Student: The target is the core-binding (CB) domain-containing protein from Catenulispora: MTATPRPGPATESSGARTADLLDFLDFARAAGLLTQSSAAAYRLGASRILSALPEHATEDLSVLNPDHAIAVFEAAENSESVSRATRRQYAGSFRKALHLFCSYMAEPERWHARAEQGAAPGWTPACDGGLDLEIPLPRKRSMRLHLPADLTANDARLIRRNVSNYLAAITPAAPGANED

The starting nanobody, numbered sequentially along its chain, is: QVQLVESGGGLVQAGGSLRLSCAASGRTFSDYRMGWFRQAPGKEREIVGAIIRSGYPLYYADSVRGRVTISRDYAQNTVYLQMNSLKPEDTAVYYCAATNSLTPFFDGGDEDYDYWGQGTQVTVSS

Modelled complex:
């Protein structure tokens, strides 16, 4: 089978809405690009934040300002019934969900290629065409790394060197690492 | 409520191409995620692929990946399934399906869709 020209998304008044974001999260989970728990958290956070907005503000999520949406949610009476920690979690999950969705909309072919190959946990396409990695750490922490698009070999060496140097500076080398 | 009518099925030689259409009527077409399914004799119905409300293809089954394209036309309230490089194994009744539900779908299979067409037969001869 050869590649066929891909028609673009609908160009008329059918902007990407909340339902499209939720469908995308389900797709990402089903394809193994998100864990079940991450997809559920992202769905919940996105749903809570977006439901606080008037319908016209969610007619095209590609132009939505996430800071504004979060601020509207924080001001809503319903948000006062949940703890500050929970509201922060919803906002974080919403930002992640919207970010991933924007990367899907920008380059759907890239997301399809990753799903076809079976996702390795951790790496997802980013909106700017780059790659995002989330590495879970103990005690419910995580590390995030964003690699921009169009990295050169020199850029990769620079990134590797600087990250390695910083980590070495804040953590002692393992006792056996310097021994023969 | 939406009504779905498939068309474009028929007999085609292996290696050929065929375009199926699914015309939607009733409620606003843009409210629905759409999918194409197929059922060969004696087999369970299986997903071919899906397309979200805003027109981005959501995924394709491995058995057809690279050979099919789902698209939608909002002016005609129609979803298409373009099939190329057809094989005898593609012989089946093809169904169009739709849902406007916001509940998480389980695996993208037939239980995740609420509305179904009656199907159109595709027969690929060797």
């Amino acid at each position: 089978m050869t590649a066929t020209p891909r028609p673009g998304p609908a160009t008329e008044s059918s902007g990407a809405r909340t339902a499209d974001l939720l469908d995308f999260l389900d797709f990402a989970r089903a394809a193994g690009l998100l864990t079940q728990s991450s997809a559920a958290a992202y769905r919940l956070g996105a749903s809570r934040i977006l439901s606080a907005l008037p319908e016209h503000a969610t007619e095209d999520l590609s132009v939505l300002n996430p800071d504004h949406a979060i601020a509207v949610f924080e001001a809503a009476e319903n948000s006062e019934s949940v703890s500050r920690a929970t509201r922060r979690q919803y906002a974080g999950s919403f930002r992640k969900a919207l970010h991933l969705f924007c990367s899907y909309m920008a380059e759907p072919e890239r997301w399809h290629a990753r799903a076809e190959q079976g996702a390795a946990p951790g790496w997802t396409p980013a909106c700017d065409g780059g790659l995002d990695l989330e590495i879970p750490l103990p005690r419910k922490r995580s590390m995030r790394l964003h690699l921009p698009a169009d990295l050169t070999a020199n850029d990769a060496r620079l990134i590797r060197r600087n990250v390695s140097n910083y980590l070495a500076a804040i953590t002692p080398a393992a006792p056996g690492a310097n021994e023969d | 409520q939406v009504q779905l009518v498939e068309s474009g099925g028929g007999l085609v030689q292996a290696g050929g191409s065929l375009r199926l259409s699914c015309a939607a009527s009733g409620r606003t077409f843009s409210d629905y995620r759409m999918g194409w399914f197929r059922q060969a004799p004696g087999k369970e119905r299986e997903i071919v692929g899906a397309i979200i409300r805003s027109g981005y293809p959501l995924y394709y089954a491995d058995s057809v990946r690279g050979r099919v394209t789902i698209s939608r036309d909002y002016a005609q309230n129609t979803v298409y399934l373009q099939m190329n490089s057809l094989k005898p194994e593609d012989t089946a009744v093809y169904y169009c399906a739709a849902t406007n539900s916001l509940t998480p779908f389980f695996d993208g299979g037939d239980e995740d869709y609420d509305y179904w067409g009656q199907g159109t037969q595709v027969t690929v001869s060797s």

Tutor: All structures and binding effects here are computed predictions, not experimental measurements.

Student: What does Y56R+L102N+P104E do?

Tutor: Tyr56 in CDR2 rests against target Tyr104 and Met105. In CDR3, Leu102 touches target Ala19 and makes a backbone hydrogen bond to target Arg43, which Pro104 also contacts. This mutant is expected to be a stronger binder and becomes the parent sequence.

The nanobody shifts. Arg56 meets target Pro108 and His112, Asn102 reaches target Leu22 while keeping the backbone bond, and Glu104 only grazes Arg43. Binder Arg33 gains a salt bridge to target Asp26, perhaps outweighing its new closeness to positive Arg43 and the contacts lost at target Asp20 and Tyr104.

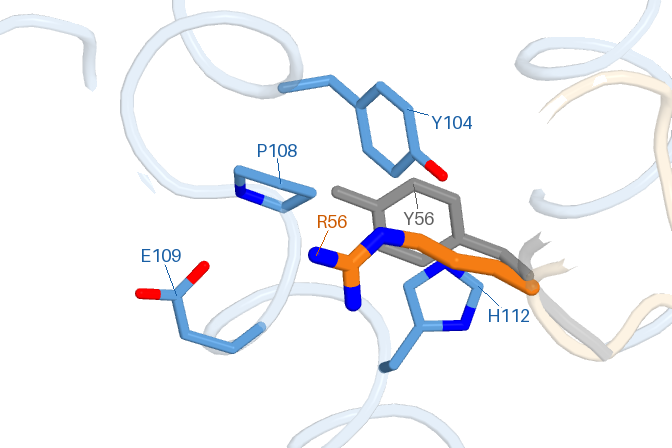
Y56R, with the old side chain gray, the new one orange, and target Tyr104, Pro108, Glu109 and His112 blue. Each close-up shows one of several predicted models, with close polar atoms joined by dashes; the discussion ignores those that don't recur across predictions.

Student: What about R33W+E104D+F105E?

Tutor: Arg33 in CDR1 forms salt bridges with target Asp23 and Asp26. Glu104 brushes target Arg43, and Phe105 lies against Asp26. The mutant is expected to be a much weaker binder, with no reliable placement on the target. Tryptophan cannot make those bridges, and Glu105 would probably repel Asp26.

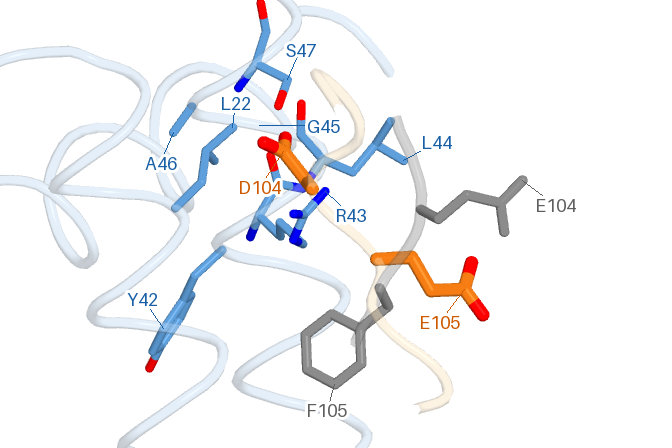
F105E and E104D, shown with target Leu22, Tyr42 and Arg43.

Student: How does L58M+Y59L+F106N fare?

Tutor: Leu58 sits against target Asp26 and Phe27, Tyr59 has no consistent partner, and Phe106 skims target Arg29. A stronger binder is expected, so this becomes the parent sequence. Met58 keeps the Phe27 contact, Leu59 grazes target Ala30, and Asn106 still skims Arg29. These small differences do not explain the gain.

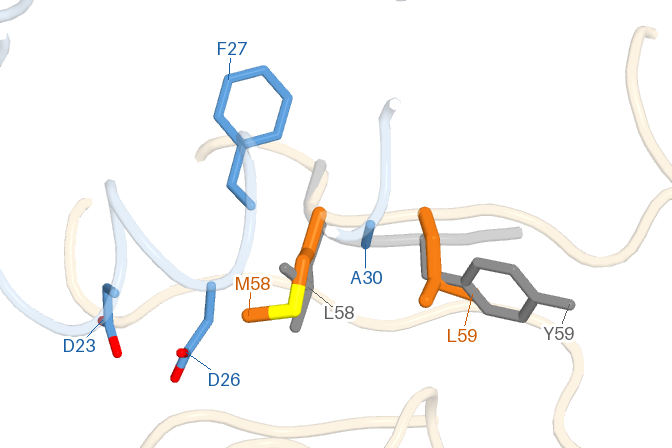
L58M and Y59L beside target Asp23, Asp26, Phe27 and Ala30.

Student: And R56T+P57S+F105Y?

Tutor: In this parent sequence, Arg56 lies against target Pro108 and His112 and pairs with target Glu109. Pro57 lightly touches target Phe27 and His112. Phe105 contacts target Asp26 and makes a backbone hydrogen bond to target Arg29. This mutant is expected to be a far weaker binder, and its position is uncertain. Threonine gives up the salt bridge, serine may loosen the loop, and tyrosine's hydroxyl may not fit.

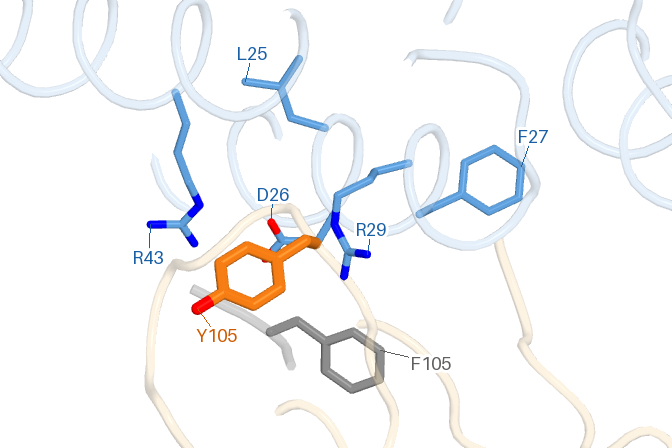
F105Y, shown with target Asp26, Phe27 and Arg29.

Student: What happens with D31H+R53W+T103Q?

Tutor: Asp31 pairs with target Arg17. Arg53, though near that same positive residue, touches target Ala19 and holds target Asp23 by a salt bridge and a backbone hydrogen bond. Thr103 has a backbone bond to target Arg43. We expect a much weaker binder, with no dependable arrangement. Removing two charge pairs is a plausible cause.

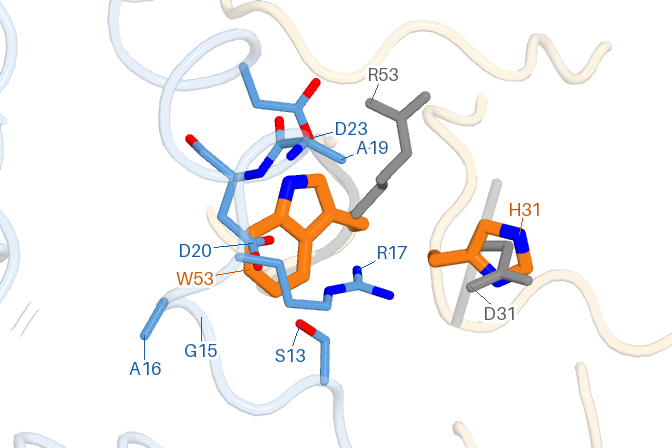
R53W and D31H, shown with target Arg17, Ala19 and Asp23.

Student: What comes of M58R+N102D+F105N?

Tutor: Met58 contacts target Phe27, Asn102 meets target Leu22 and Arg43, and Phe105 meets target Asp26 and Arg29. The mutant is expected to be a far weaker binder and finds no convincing fit. Charges beside nonpolar Phe27 and Leu22 may be costly, as may losing the binder's aromatic ring.

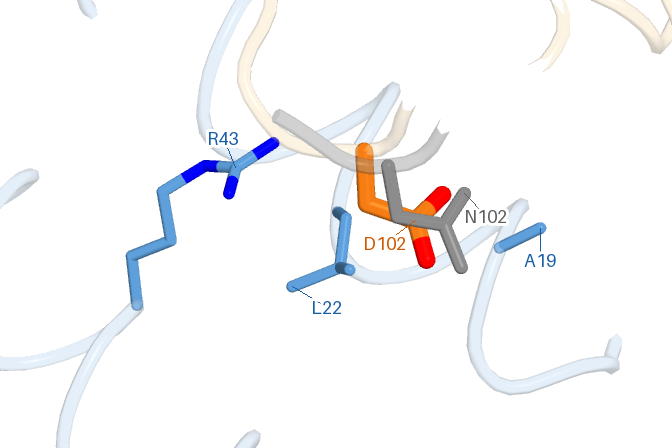
N102D, shown with target Ala19, Leu22 and Arg43.

Student: How about I52S+R53P+F105L?

Tutor: Ile52 and Arg53 both contact target Asp23, while Phe105 rests on target Asp26. Here a much weaker binder is expected, without a trustworthy model of the complex. Proline removes the charge at position 53 and constrains the backbone, which could disrupt CDR2.

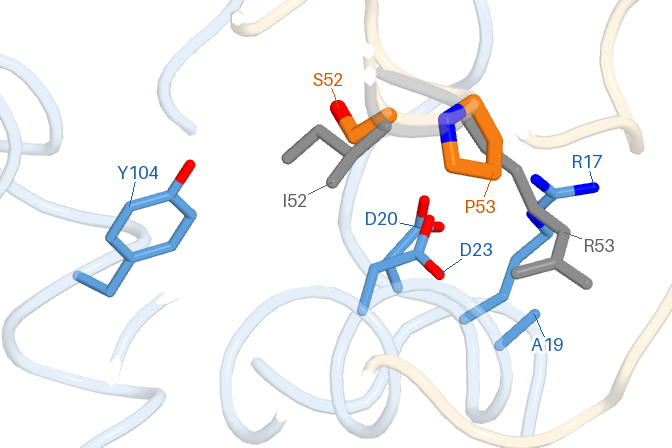
R53P and I52S, shown with target Ala19, Asp20 and Asp23.

Student: What is the prediction for R33Q+E104F+F105L?

Tutor: Arg33 bridges target Asp23 and Asp26, Glu104 now lies against target Arg43, and Phe105 touches Asp26. This is expected to be a far weaker binder, with no clear docking position. Glutamine can hydrogen-bond but lacks the charge those aspartates probably favor. Leu105 appears in two such mutants, though never alone.

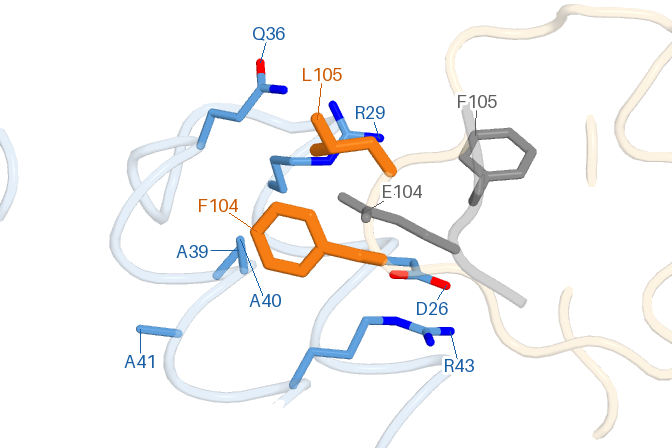
E104F and F105L, shown with target Asp26, Arg29 and Arg43.

Student: And T103E+E104S+D110F?

Tutor: Thr103 and Glu104 both meet target Arg43, while Asp110 has no regular target contact. The mutant is expected to be about as strong a binder as the parent sequence, which stays. Glu103 keeps the backbone bond, Ser104 still contacts Arg43, and Phe110 finds no steady partner. A bond through the binder's backbone can survive a side-chain swap, which may explain the tolerance.

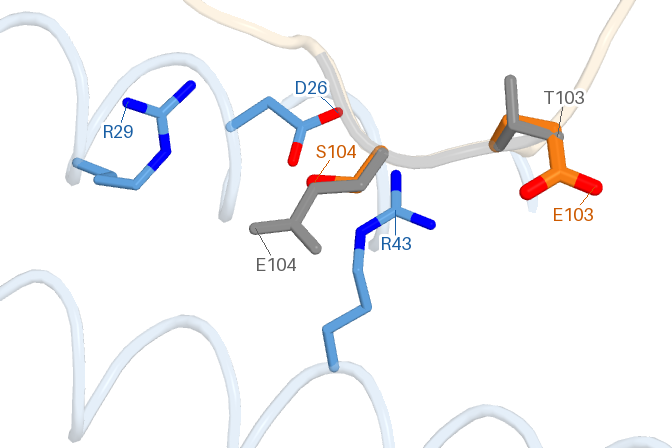
E104S and T103E beside target Asp26, Arg29 and Arg43.

Student: What does R33Y+I52D+S54F give?

Tutor: Arg33 pairs with both target aspartates, Ile52 touches target Asp23, and Ser54 brushes target Ser13, Gly15 and Asp20. The expectation is a much weaker binder, which cannot be placed reliably. Removing a positive charge and adding a negative one beside Asp23 probably hurts, and Phe54 may crowd the site.

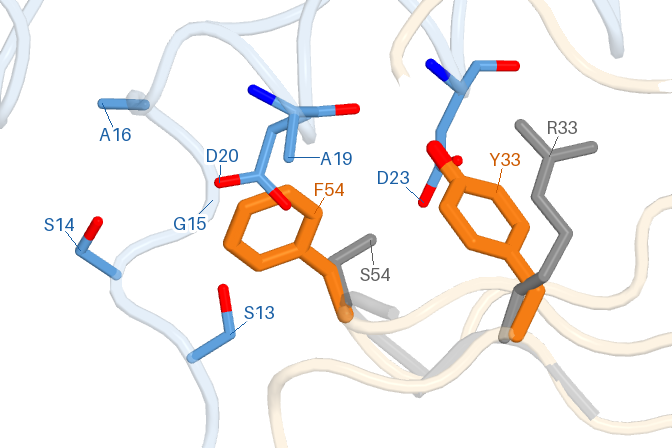
S54F and R33Y, shown with target Ser13, Gly15, Asp20 and Asp23.

Student: What about R33F+E104D+N106I?

Tutor: Besides Arg33's two salt bridges, this involves Glu104's contact with target Arg43 and Asn106's faint one with target Arg29. It is expected to be a far weaker binder, with an unresolved position. Every mutant lacking Arg33 so far fares this way, which implicates its charge without isolating it.

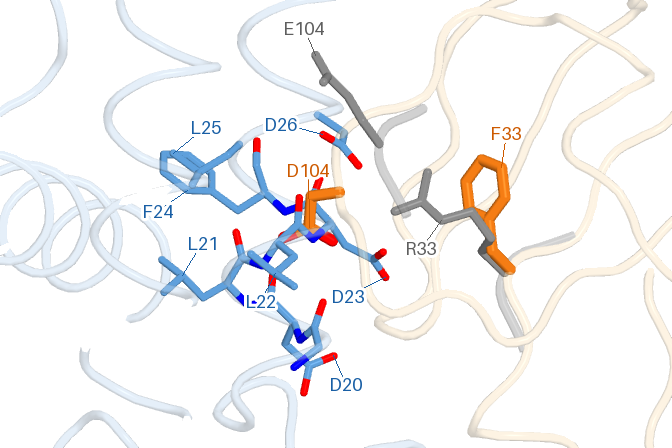
R33F and E104D, shown with target Leu22, Asp23 and Asp26.

Student: How does R33E+R53H+N102E do?

Tutor: Both arginines pair with target Asp23, and Asn102 contacts target Leu22 and Arg43. A much weaker binder is expected, and no credible complex emerges. Glu33 would face like charges, while histidine, shorter and mostly neutral, is probably a poor substitute for Arg53.

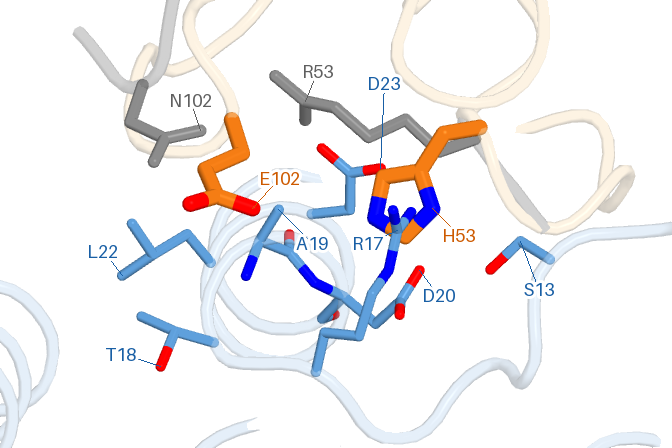
R53H and N102E, shown with target Arg17, Leu22 and Asp23.

Student: What happens with I52G+S54N+T103R?

Tutor: Ile52 lies against target Asp23, Ser54 grazes target Ser13, Gly15 and Asp20, and Thr103 has its backbone bond to target Arg43. This mutant is expected to be a stronger binder and becomes the parent sequence.

Asn54 hydrogen-bonds to target Tyr104, and Arg103 keeps the backbone bond. Gly52 hardly touches Asp23, but binder Met58 gains contacts with target Asp23 and Asp26. Glycine may make room for CDR2 to settle, though no replacement can be credited alone.

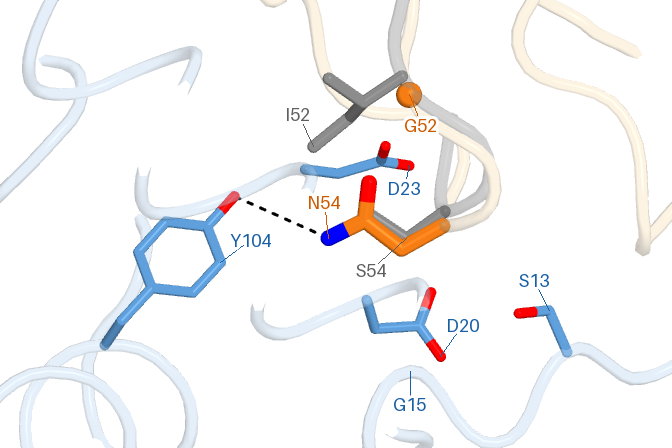
S54N and I52G beside target Asp20, Asp23 and Tyr104.

Student: And D31N+N102F+F105R?

Tutor: Asp31 pairs with target Arg17, Asn102 meets target Leu22 and Arg43, and Phe105 rests on target Asp26, with backbone bonds to it and target Arg29. The mutant is expected to be a far weaker binder, lacking a reliable fit. Asn31 forfeits a salt bridge, Phe102 may be too bulky, and Arg105 could repel Arg29.

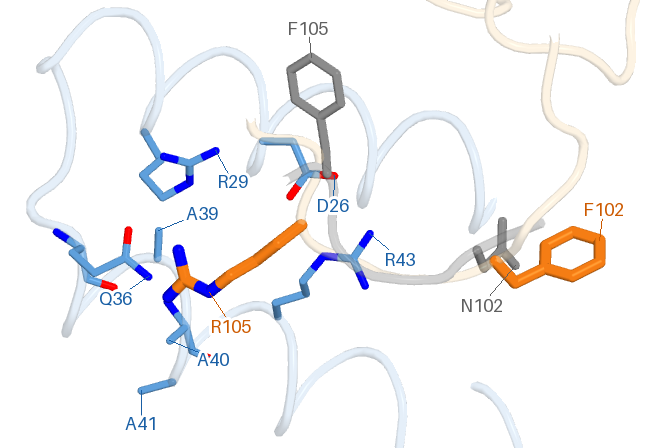
N102F and F105R, shown with target Asp26, Arg29 and Arg43.

Student: What does R56Y+R103V+E104S do?

Tutor: Arg56 contacts target Pro108, Glu109 and His112, while Arg103 and Glu104 meet target Arg43. We expect a much weaker binder. Tyr56 has no stable partner, Val103 only brushes Arg43, and Ser104 keeps its contact. Binder Asn54 loses target Tyr104, and binder Met58 loses target Asp23 and Phe27. Since Ser104 appears in an earlier neutral mutant, the other replacements are likelier causes, with Arg56 perhaps anchoring CDR2.

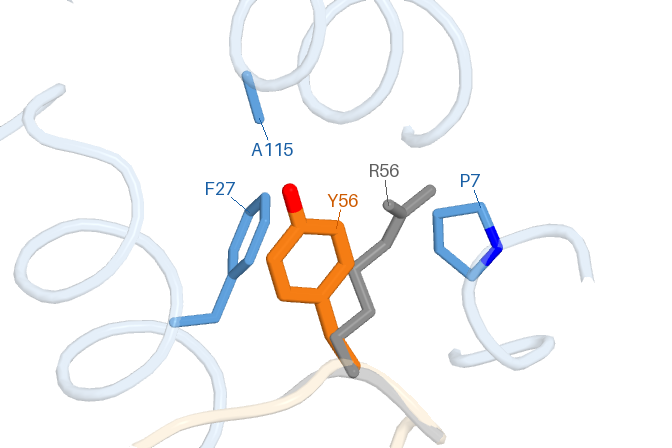
R56Y, shown with target Pro7, Phe27 and Ala115.

Student: What about S30R+R53K+N106Y?

Tutor: Ser30 touches target Ser13 and makes a backbone bond to target Arg17. Arg53 holds target Asp23, and Asn106 skims target Arg29. This is expected to be a far weaker binder, with no dependable placement. Arg30 may repel Arg17, and lysine keeps the charge but perhaps not arginine's hydrogen-bond geometry.

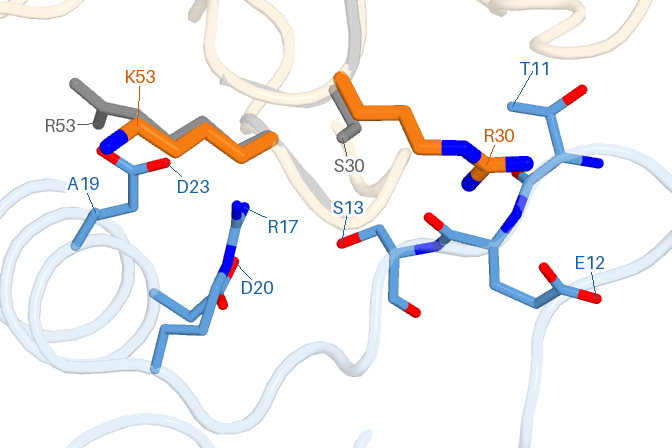
R53K and S30R, shown with target Ser13, Arg17 and Asp23.

Student: Which design is best overall?

Tutor: The one carrying I52G+S54N+Y56R+L58M+Y59L+L102N+T103R+P104E+F106N. It is expected to be a much stronger binder than the starting nanobody, and its interface is modelled confidently.

Its sequence is: QVQLVESGGGLVQAGGSLRLSCAASGRTFSDYRMGWFRQAPGKEREIVGAIGRNGRPMLYADSVRGRVTISRDYAQNTVYLQMNSLKPEDTAVYYCAATNSNREFNDGGDEDYDYWGQGTQVTVSS

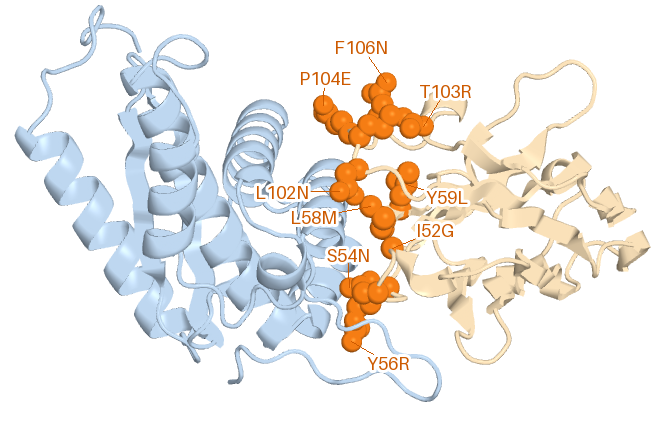
The final complex, with the target pale blue, the binder pale orange and the replaced side chains as orange spheres.

Student: So what does this target want from a binder?

Tutor: The predictions favor complementary charges: binder Arg33 and Arg53 at target Asp23, with Arg33 also reaching Asp26, and binder Asp31, Arg56 and Asp107 paired with target Arg17, Glu109 and Arg29, respectively.

Around these, they favor nonpolar Met58 against target Phe27, aromatic Phe105 against target Asp26, a compact neutral Asn102 by target Leu22, and tiny Gly52 together with Asn54, which hydrogen-bonds to target Tyr104. The CDR3 backbone should stay within reach of target Arg29 and Arg43, while binder positions 103, 104 and 110 tolerate some variety.

They disfavor replacing binder Arg33, Arg53, Arg56 or Phe105, or facing the target's aspartates with acidic side chains. Because replacements always come in threes, each preference remains an inference.